# Mutating a nanobody against a CdvA-like coiled-coil protein

The target was a CdvA-like coiled-coil domain-containing protein from the TACK group.

Target sequence: MSVLNKIKSFFTKLFGTKQSAVGTVVEEKKEMHPLEVKMRELLKEKEIIRAEIENLEKLYDSGSITAMEHDKLMREKINKILEINREIAEIKRQLATEGILV

Starting nanobody, numbered sequentially like the target: QVQLVESGGGLVQAGGSLRLSCAASRRTSGVIDMAWFRQAPGKEREFVAKINWYVGTATYGDSVKGRFTISRDKGKNTVYLQMDSLKPEDTAVYYCAASRDILLDDGDVDPDYWGQGTQVTVSS

Predicted complex (target, then binder):
Amino acid sequence: MSVLNKIKSFFTKLFGTKQSAVGTVVEEKKEMHPLEVKMRELLKEKEIIRAEIENLEKLYDSGSITAMEHDKLMREKINKILEINREIAEIKRQLATEGILV
Amino acid sequence: QVQLVESGGGLVQAGGSLRLSCAASRRTSGVIDMAWFRQAPGKEREFVAKINWYVGTATYGDSVKGRFTISRDKGKNTVYLQMDSLKPEDTAVYYCAASRDILLDDGDVDPDYWGQGTQVTVSS
């Protein structure tokens, strides 16, 4: 069993499951893979956009923006989320494949 | 919590039409996409159509494009599926789904909420 397979298993657990019985050595922190860092930044960006969407709904409901402005701005936000989701899907594929990054 | 209730299923002859409805029992706050999926006996669940809750942009599966139309009424918390030119191959249980994220049309992103389903049977 290669070290690459252990690394892939760890990343899978980090994104979808809890850490198994790994030691508690506090001083030896595992550095995040660059793609893991990128994915977490993308997830943060998506949450910011979701908050912006809710704010746009409030502005529209209050009459502070027109229906045309609401439609334009909302489409831009939704498109950003779609792009983020596609980037996340690509990162997951790359992390899962041997010989690309790990 | 969002609870989804489908209605409008039934028996119809090939070439006929049906309109499915999916009412959300509570506010759809935070839901970005609403969708219809279907599952025929012995087959995998198939994406049918989705609509963005906020701006109304619709996407369709290849097998239903041109025949089915998804729409929504934000005031009633309801999404609809108009099914025209029905074929025996459209026979399935149809499920309404909702997602707090954008759904991909190949089903890679799982919806957060599912309805119980409504049977559509198209006789030849």
């Amino acid at each position: 069993m290669s070290v690459l397979n252990k690394i892939k298993s760890f990343f899978t657990k980090l994104f979808g499951t809890k850490q198994s019985a790994v030691g508690t050595v506090v001083e030896e922190k595992k550095e995040m893979h660059p793609l893991e860092v990128k994915m977490r930044e993308l997830l943060k960006e998506k949450e910011i956009i979701r908050a912006e969407i809710e704010n746009l709904e409030k502005l529209y409901d209050s009459g502070s923006i027109t229906a045309m402005e609401h439609d334009k701005l909302m489409r831009e936000k939704i498109n950003k989320i779609l792009e983020i989701n596609r980037e996340i899907a690509e990162i997951k594929r790359q992390l899962a494949t041997e010989g690309i990054l790990v | 919590q969002v609870q989804l209730v489908e209605s409008g299923g039934g028996l119809v002859q090939a070439g006929g039409s049906l309109r499915l409805s999916c009412a959300a029992s509570r506010r759809t706050s935070g839901v970005i996409d609403m969708a219809w999926f279907r599952q025929a006996p012995g087959k995998e669940r198939e994406f049918v159509a989705k609509i963005n809750w906020y701006v109304g942009t619709a996407t369709y599966g290849d097998s239903v494009k041109g025949r089915f139309t998804i729409s929504r009424d934000k005031g009633k918390n309801t999404v609809y599926l108009q099914m025209d030119s029905l074929k025996p191959e459209d026979t399935a249980v149809y499920y309404c789904a909702a997602s707090r994220d954008i759904l991909l049309d190949d089903g890679d992103v799982d919806p957060d909420y599912w309805g119980q389903g409504t049977q559509v049977t198209v006789s030849s």

All structures and effects on binding described here were computed, not measured.

## D101Y

The first mutant replaced D101 in the nanobody's CDR3, which formed salt bridges with target K46 and R50 and a hydrogen bond with N85. Once D101Y was in the sequence, predicted affinity was about unchanged, so the starting design remained the running best.

The tyrosine found no lasting contact, and the nanobody docked differently. That new arrangement may have offset the lost charge pairing.

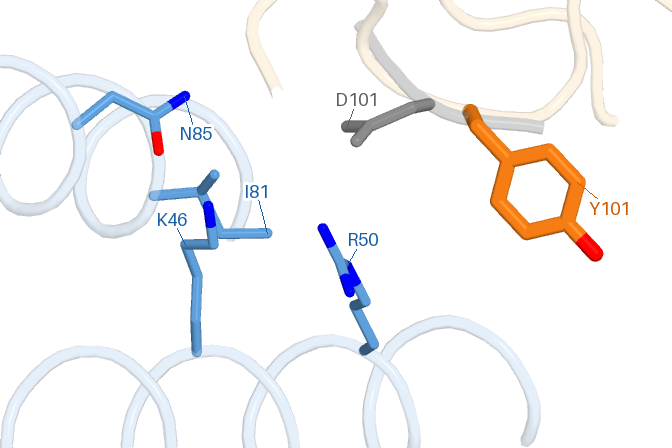
D101Y beside target K46, R50, I81 and N85, with the old side chain in gray, the new one in orange and target residues in blue. Here and below, any dashes link polar atoms that lie close in one sampled model; the description keeps to bonds found in a majority of the models.

## N52S

N52, in the nanobody's CDR2, only grazed target I78. By the model's reckoning, the N52S mutant was about as good a binder as the running best, and it was not kept.

Serine grazed I78 too. Elsewhere, nanobody Y54 left target I53 and E57 for I78, nanobody I32 also settled against I78, and nanobody R27 paired with target D61. These gains and losses apparently balanced.

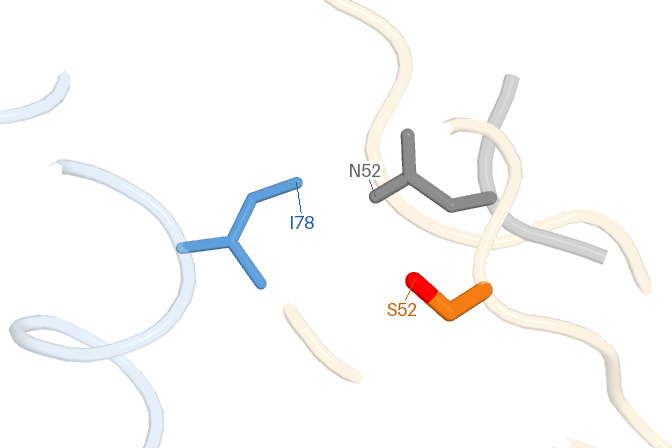
N52S beside target I78.

## Y54I

The aromatic ring of Y54, in CDR2, rested against target I53, E57 and M74. With Y54I in place, modelled binding stayed roughly level, and the tyrosine was retained.

Isoleucine lay against target M74 and I78 instead. This suggested that a nonpolar side chain without a ring could also suit this largely hydrophobic stretch.

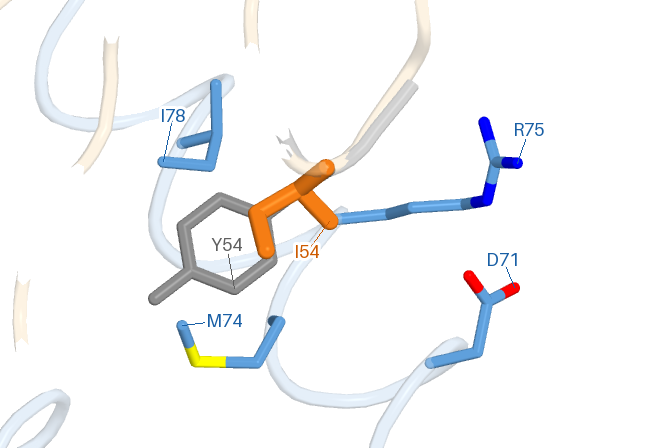
Y54I with target D71, M74, R75 and I78, the old binder overlaid on the new pose.

## V55Q

The neighboring CDR2 residue, V55, nestled against target M74 and R75. Once V55Q was introduced, computed affinity was much the same, and the running best stood.

Glutamine hydrogen-bonded to target N79 in a shifted pose. Nanobody Y54 lost target I53 and E57, and framework K74 lost its salt bridge to E57. In exchange, nanobody R27 reached target E57 and Y60, and nanobody I32 met I78. The polar side chain seemed to trade one set of contacts for another.

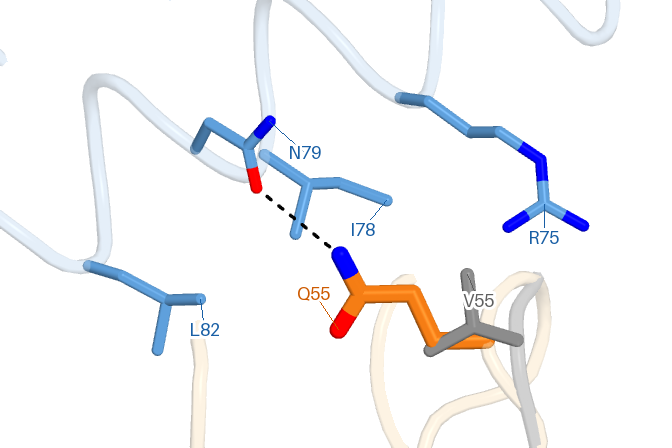
V55Q with target R75, I78, N79 and L82, the old binder overlaid on the new pose.

## Y54E

This mutant put glutamate in place of the CDR2 tyrosine that covered target I53, E57 and M74. By the model's reckoning, Y54E was a weaker binder than the running best, and it was discarded.

No reliable pose emerged, so there were no new contacts to read. A carboxylate here would probably be costly, since it would have to shed water against nonpolar side chains while approaching the like charge of target E57.

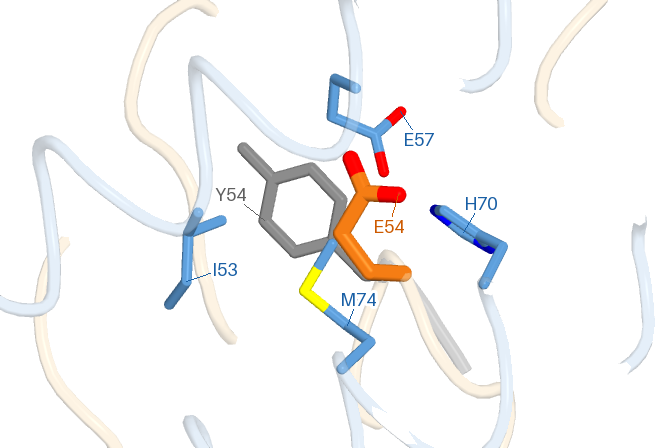
Y54E overlaid on the earlier design's pose, with target I53, E57, H70 and M74.

## R100G

R100, in CDR3, hydrogen-bonded through its backbone to target R50. With R100G in place, predicted binding held about level, and the mutation was not carried forward.

Glycine made no persistent contact, but the pose shifted and nanobody V55 picked up target I78. The arginine side chain therefore appeared dispensable.

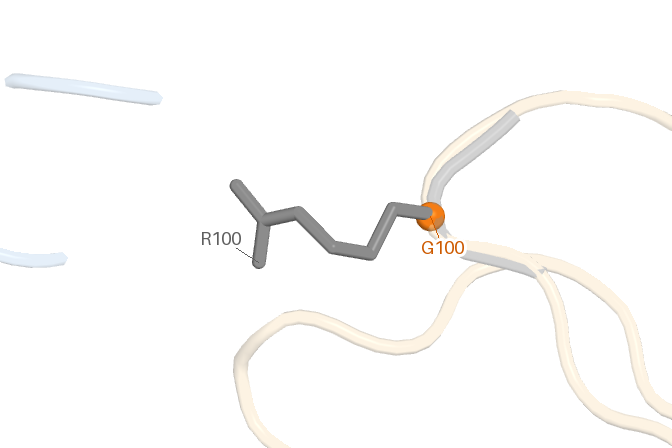
R100G with the old binder overlaid on the new pose and no target residue close enough to draw.

## Y54N+V55R+D101W

These mutations changed both CDR2 and CDR3. Y54 had lain against target I53, E57 and M74, V55 against M74 and R75, and D101 had made polar contacts with K46, R50 and N85. Once Y54N+V55R+D101W was in the sequence, predicted affinity was lower, and the set was dropped.

The complex could not be modelled with confidence. The mutant had removed nonpolar packing and charge pairing together, and may have brought an arginine near target R75, but no single mutation could be blamed.

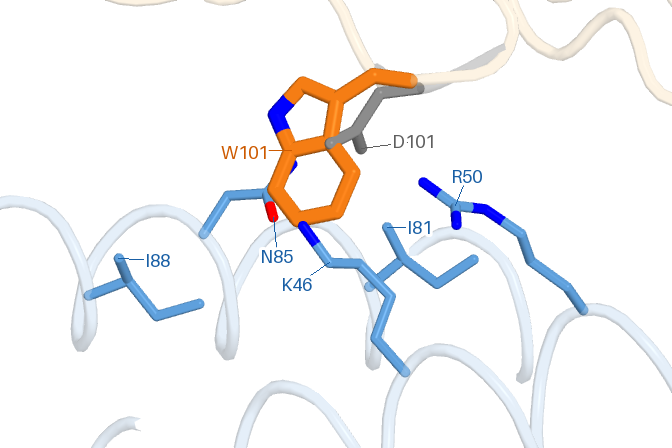
D101W overlaid on the earlier design's pose, with target K46, R50, I81, N85 and I88.

## Y54D

Aspartate was next tried in place of nanobody Y54, the ring against target I53, E57 and M74. The model rated Y54D a weaker binder than the running best, so tyrosine stayed.

Again there was no dependable pose. Both acids had now lowered predicted binding where isoleucine had not, which pointed to a site that tolerates a change of shape better than a negative charge.

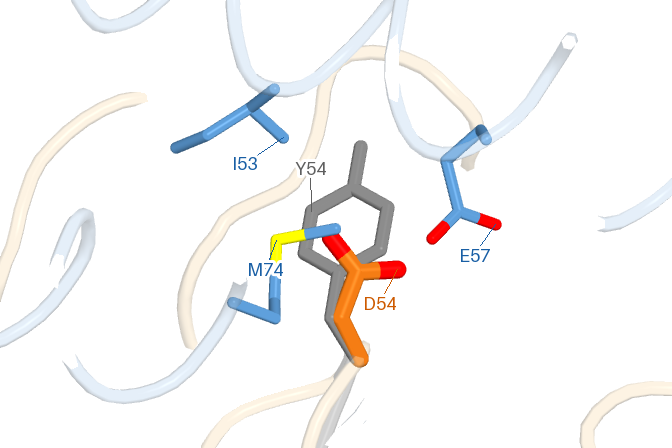
Y54D overlaid on the earlier design's pose, with target I53, E57 and M74.

## I32N

I32, in CDR1, lightly touched target I78 and I81. With I32N in place, computed binding stayed about level, and the starting design was still the running best.

Asparagine brushed target M74 and I78 in a different pose. The isoleucine's contacts had perhaps been too light for a polar replacement to cost much.

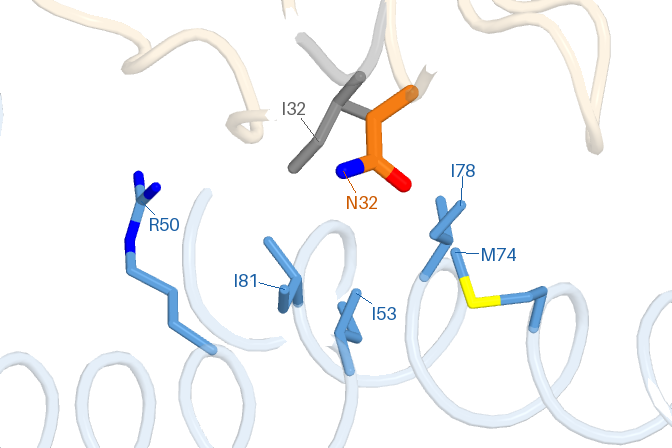
I32N with target R50, I53, M74, I78 and I81.

## R100H

This mutant returned to CDR3 residue R100 and its backbone hydrogen bond with target R50. Once R100H was made, expected affinity was essentially unchanged, and the mutation was set aside.

Histidine preserved the bond. Because it used main-chain atoms, the contact presumably did not require arginine.

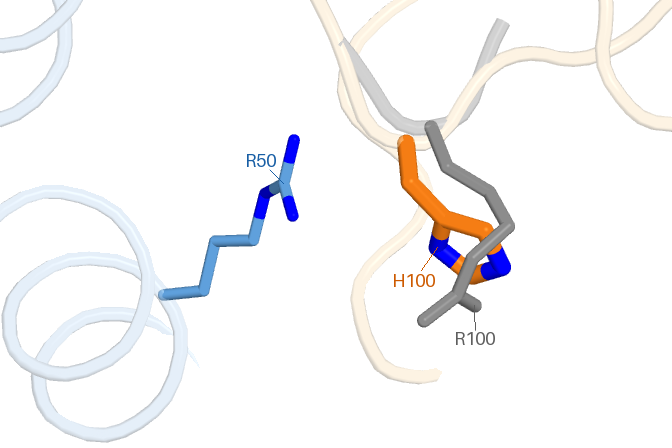
R100H beside target R50.

## V31I

V31, in CDR1, had no consistent contact with the target. By the model's reckoning, V31I was a stronger binder than the running best. It became the new running best and the parent of the next mutant.

Isoleucine made no consistent contact either, so the contacts did not explain the gain. The larger side chain might have influenced how the loop sat.

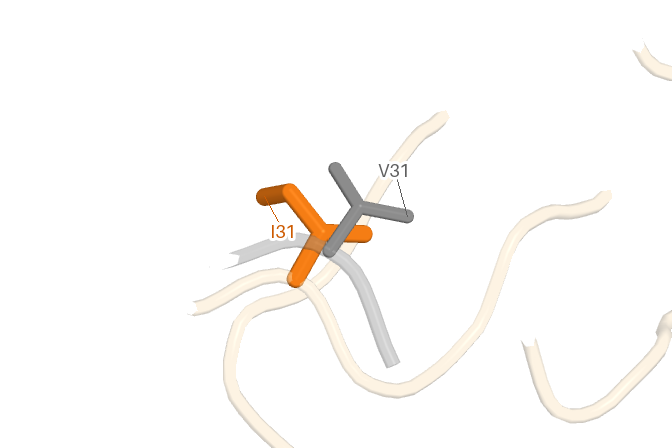
V31I, with no target residue close enough to draw.

## I32L+D101E+D110E

In the running best, CDR1 residue I32 skimmed target R50, I53, I78 and I81. In CDR3, D101 lay against target K46 in a salt bridge and hydrogen-bonded to N85, while D110 had no regular partner. With I32L+D101E+D110E in place, predicted binding stayed roughly level, and the set was not kept.

L32 lightly touched target R50, M74 and I78, E101 merely grazed R50, and E110 remained unpaired. As the pose shifted, nanobody Y54 moved from target I53 and E57 to H70 and I78, V55 lost M74, and S29 gained Y60. The new packing may have compensated for the lost contacts.

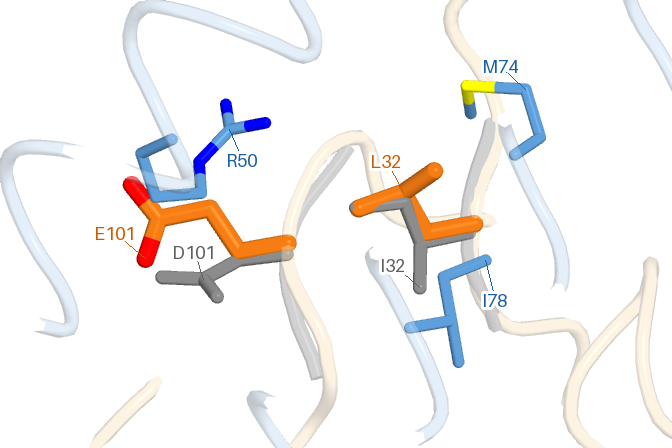
D101E and I32L with target R50, M74 and I78, the old binder overlaid on the new pose.

## T57A

T57, in CDR2, made only glancing contact with target R75. Once T57A was in the sequence, predicted affinity was lower, so threonine was retained.

The mutant gave no trustworthy pose. Such a faint contact hardly accounted for the loss, and the threonine may instead have supported the shape of CDR2.

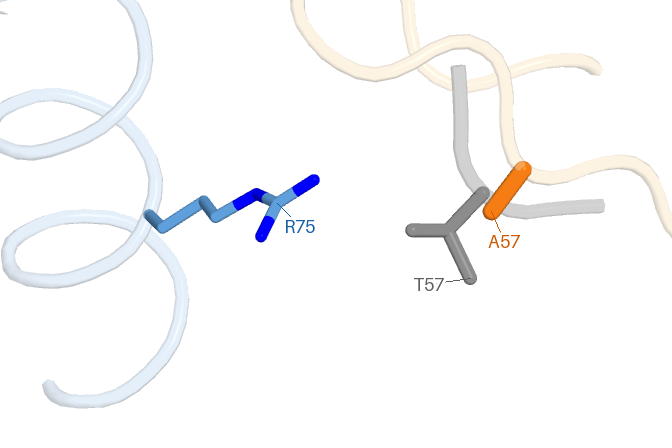
T57A beside target R75.

## R100D

In the running best, nanobody R100 lay against target R50 and kept its backbone hydrogen bond, although this brought positive charges close together. The model judged R100D a weaker binder than the running best, and it was rejected.

Aspartate scarcely reached R50 and formed no salt bridge. The pose shifted: nanobody Y54 exchanged target I53 and E57 for H70 and I78, V55 lost M74, and nanobody R72 came near the like charge of target R75. Glycine and histidine had been tolerated in the starting design, so the cost probably came from adding the acid more than from removing arginine.

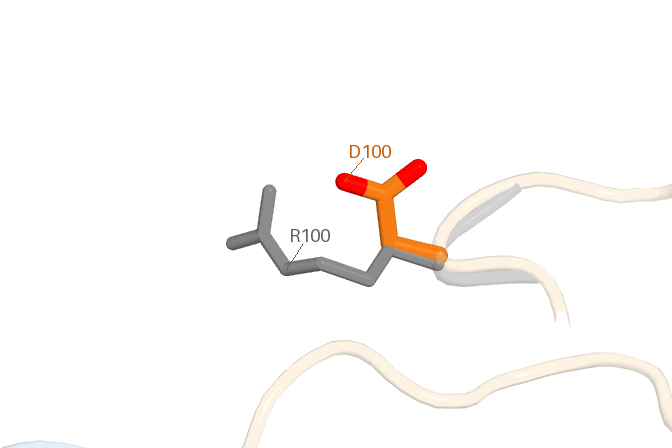
R100D with the old binder overlaid on the new pose and no target residue close enough to draw.

## R27N

R27, in CDR1, had no stable target contact in the running best. With R27N in place, modelled binding stayed about level, and the running best was unchanged.

Asparagine found no partner either. The salt bridges R27 had made in other mutants seemed to belong to those particular arrangements.

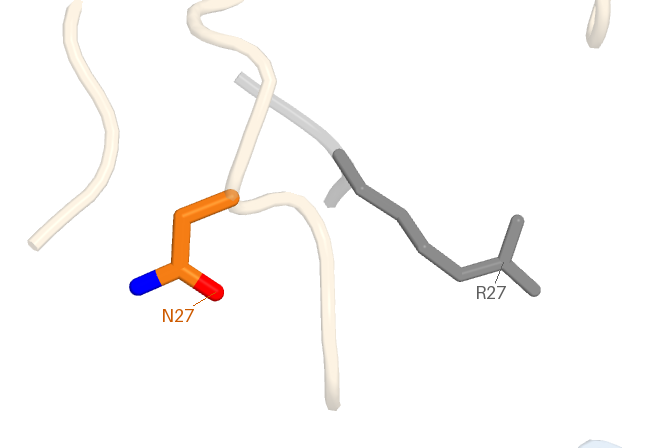
R27N with the old binder overlaid on the new pose and no target residue close enough to draw.

## I32L+A58T+D108S

This mutant altered each CDR. I32 in CDR1 skimmed target R50, I53, I78 and I81, A58 in CDR2 had no lasting contact, and D108 in CDR3 brushed A89 and K92. Once I32L+A58T+D108S was in the sequence, predicted affinity was much higher, and this mutant became the running best.

L32 kept the same light contacts, T58 made none that persisted, and S108 brushed only target A89. The clearest gain was elsewhere, as nanobody L104 came to rest against target R86. The mutations may have helped CDR3 settle along the helix, but none was tested alone, so the credit belonged to the combination.

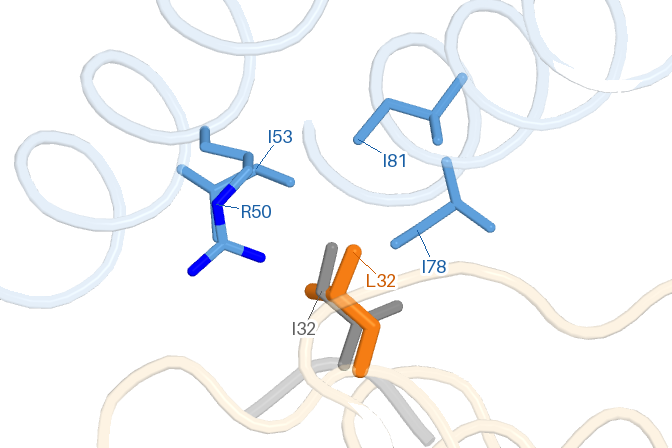
I32L with target R50, I53, I78 and I81.

## D101E

In the new running best, CDR3 residue D101 still lay against target K46, formed a salt bridge with it and hydrogen-bonded to N85. By the model's reckoning, D101E was a weaker binder than the running best, and aspartate stayed.

Glutamate only grazed target R50, and the pose shifted. Nanobody G30 lost its backbone hydrogen bond to R50, Y54 moved from target I53 and E57 to H70 and I78, and framework K74 paired with target D71. The charge was the same, so the extra methylene probably fitted this pose poorly. Tyrosine, and glutamate within a combination, had also lost the aspartate's contacts without an overall predicted penalty, so the cost seemed to depend on the rest of the sequence.

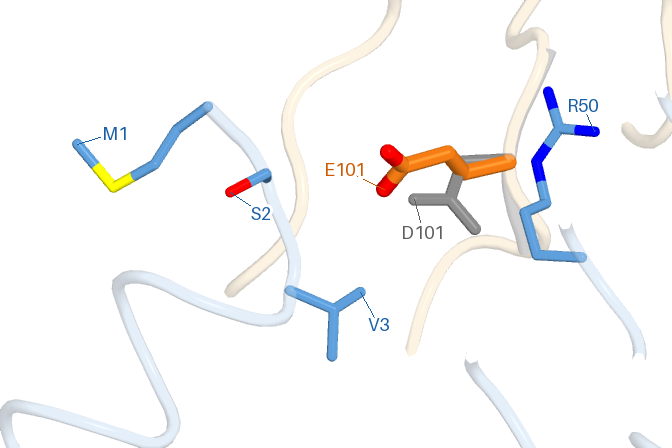
D101E with target M1, S2, V3 and R50, the old binder overlaid on the new pose.

## The final design

The best design overall carried V31I+I32L+A58T+D108S. It was predicted to bind far better than the starting nanobody, although its interface was modelled with only moderate confidence.

Final sequence: QVQLVESGGGLVQAGGSLRLSCAASRRTSGILDMAWFRQAPGKEREFVAKINWYVGTTTYGDSVKGRFTISRDKGKNTVYLQMDSLKPEDTAVYYCAASRDILLDDGSVDPDYWGQGTQVTVSS

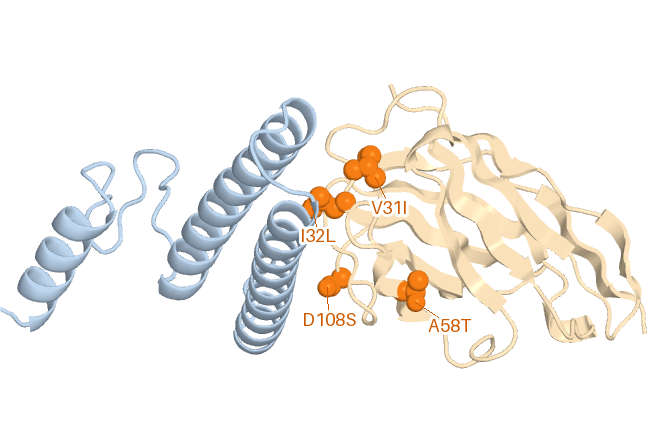
The whole final complex, with the target in pale blue, the binder in pale orange and side chains that differ from the start as orange spheres.

## What the predictions favored

The predictions favored nonpolar packing on the target's helices, flanked by polar contacts. In CDR2, N52 lay against target I78, Y54 against I53, E57 and M74, and V55 against M74 and R75. Position 54 suited a hydrophobic side chain, aromatic or aliphatic, while 52 and 55 accepted small or polar alternatives without gain.

In CDR3, I102 covered target I78, I81 and L82 and made a backbone hydrogen bond to N85, L104 rested on N85 and R86, and D106 paired with R93. These hydrophobic and acidic side chains matched their partners, though none was mutated. At 101, the final design favored a short acid that reached target K46 and N85. Nanobody G30 and R100 held target R50 through their backbones, and position 100 did not appear to need a positive charge.

The predictions argued against acids at nanobody positions 54 and 100, alanine at 57, glutamate at 101 in the final design, and the Y54N+V55R+D101W combination. They favored keeping the main contact residues while retaining I31 and the combination of L32, T58 and S108, all of which touched the target lightly or not at all.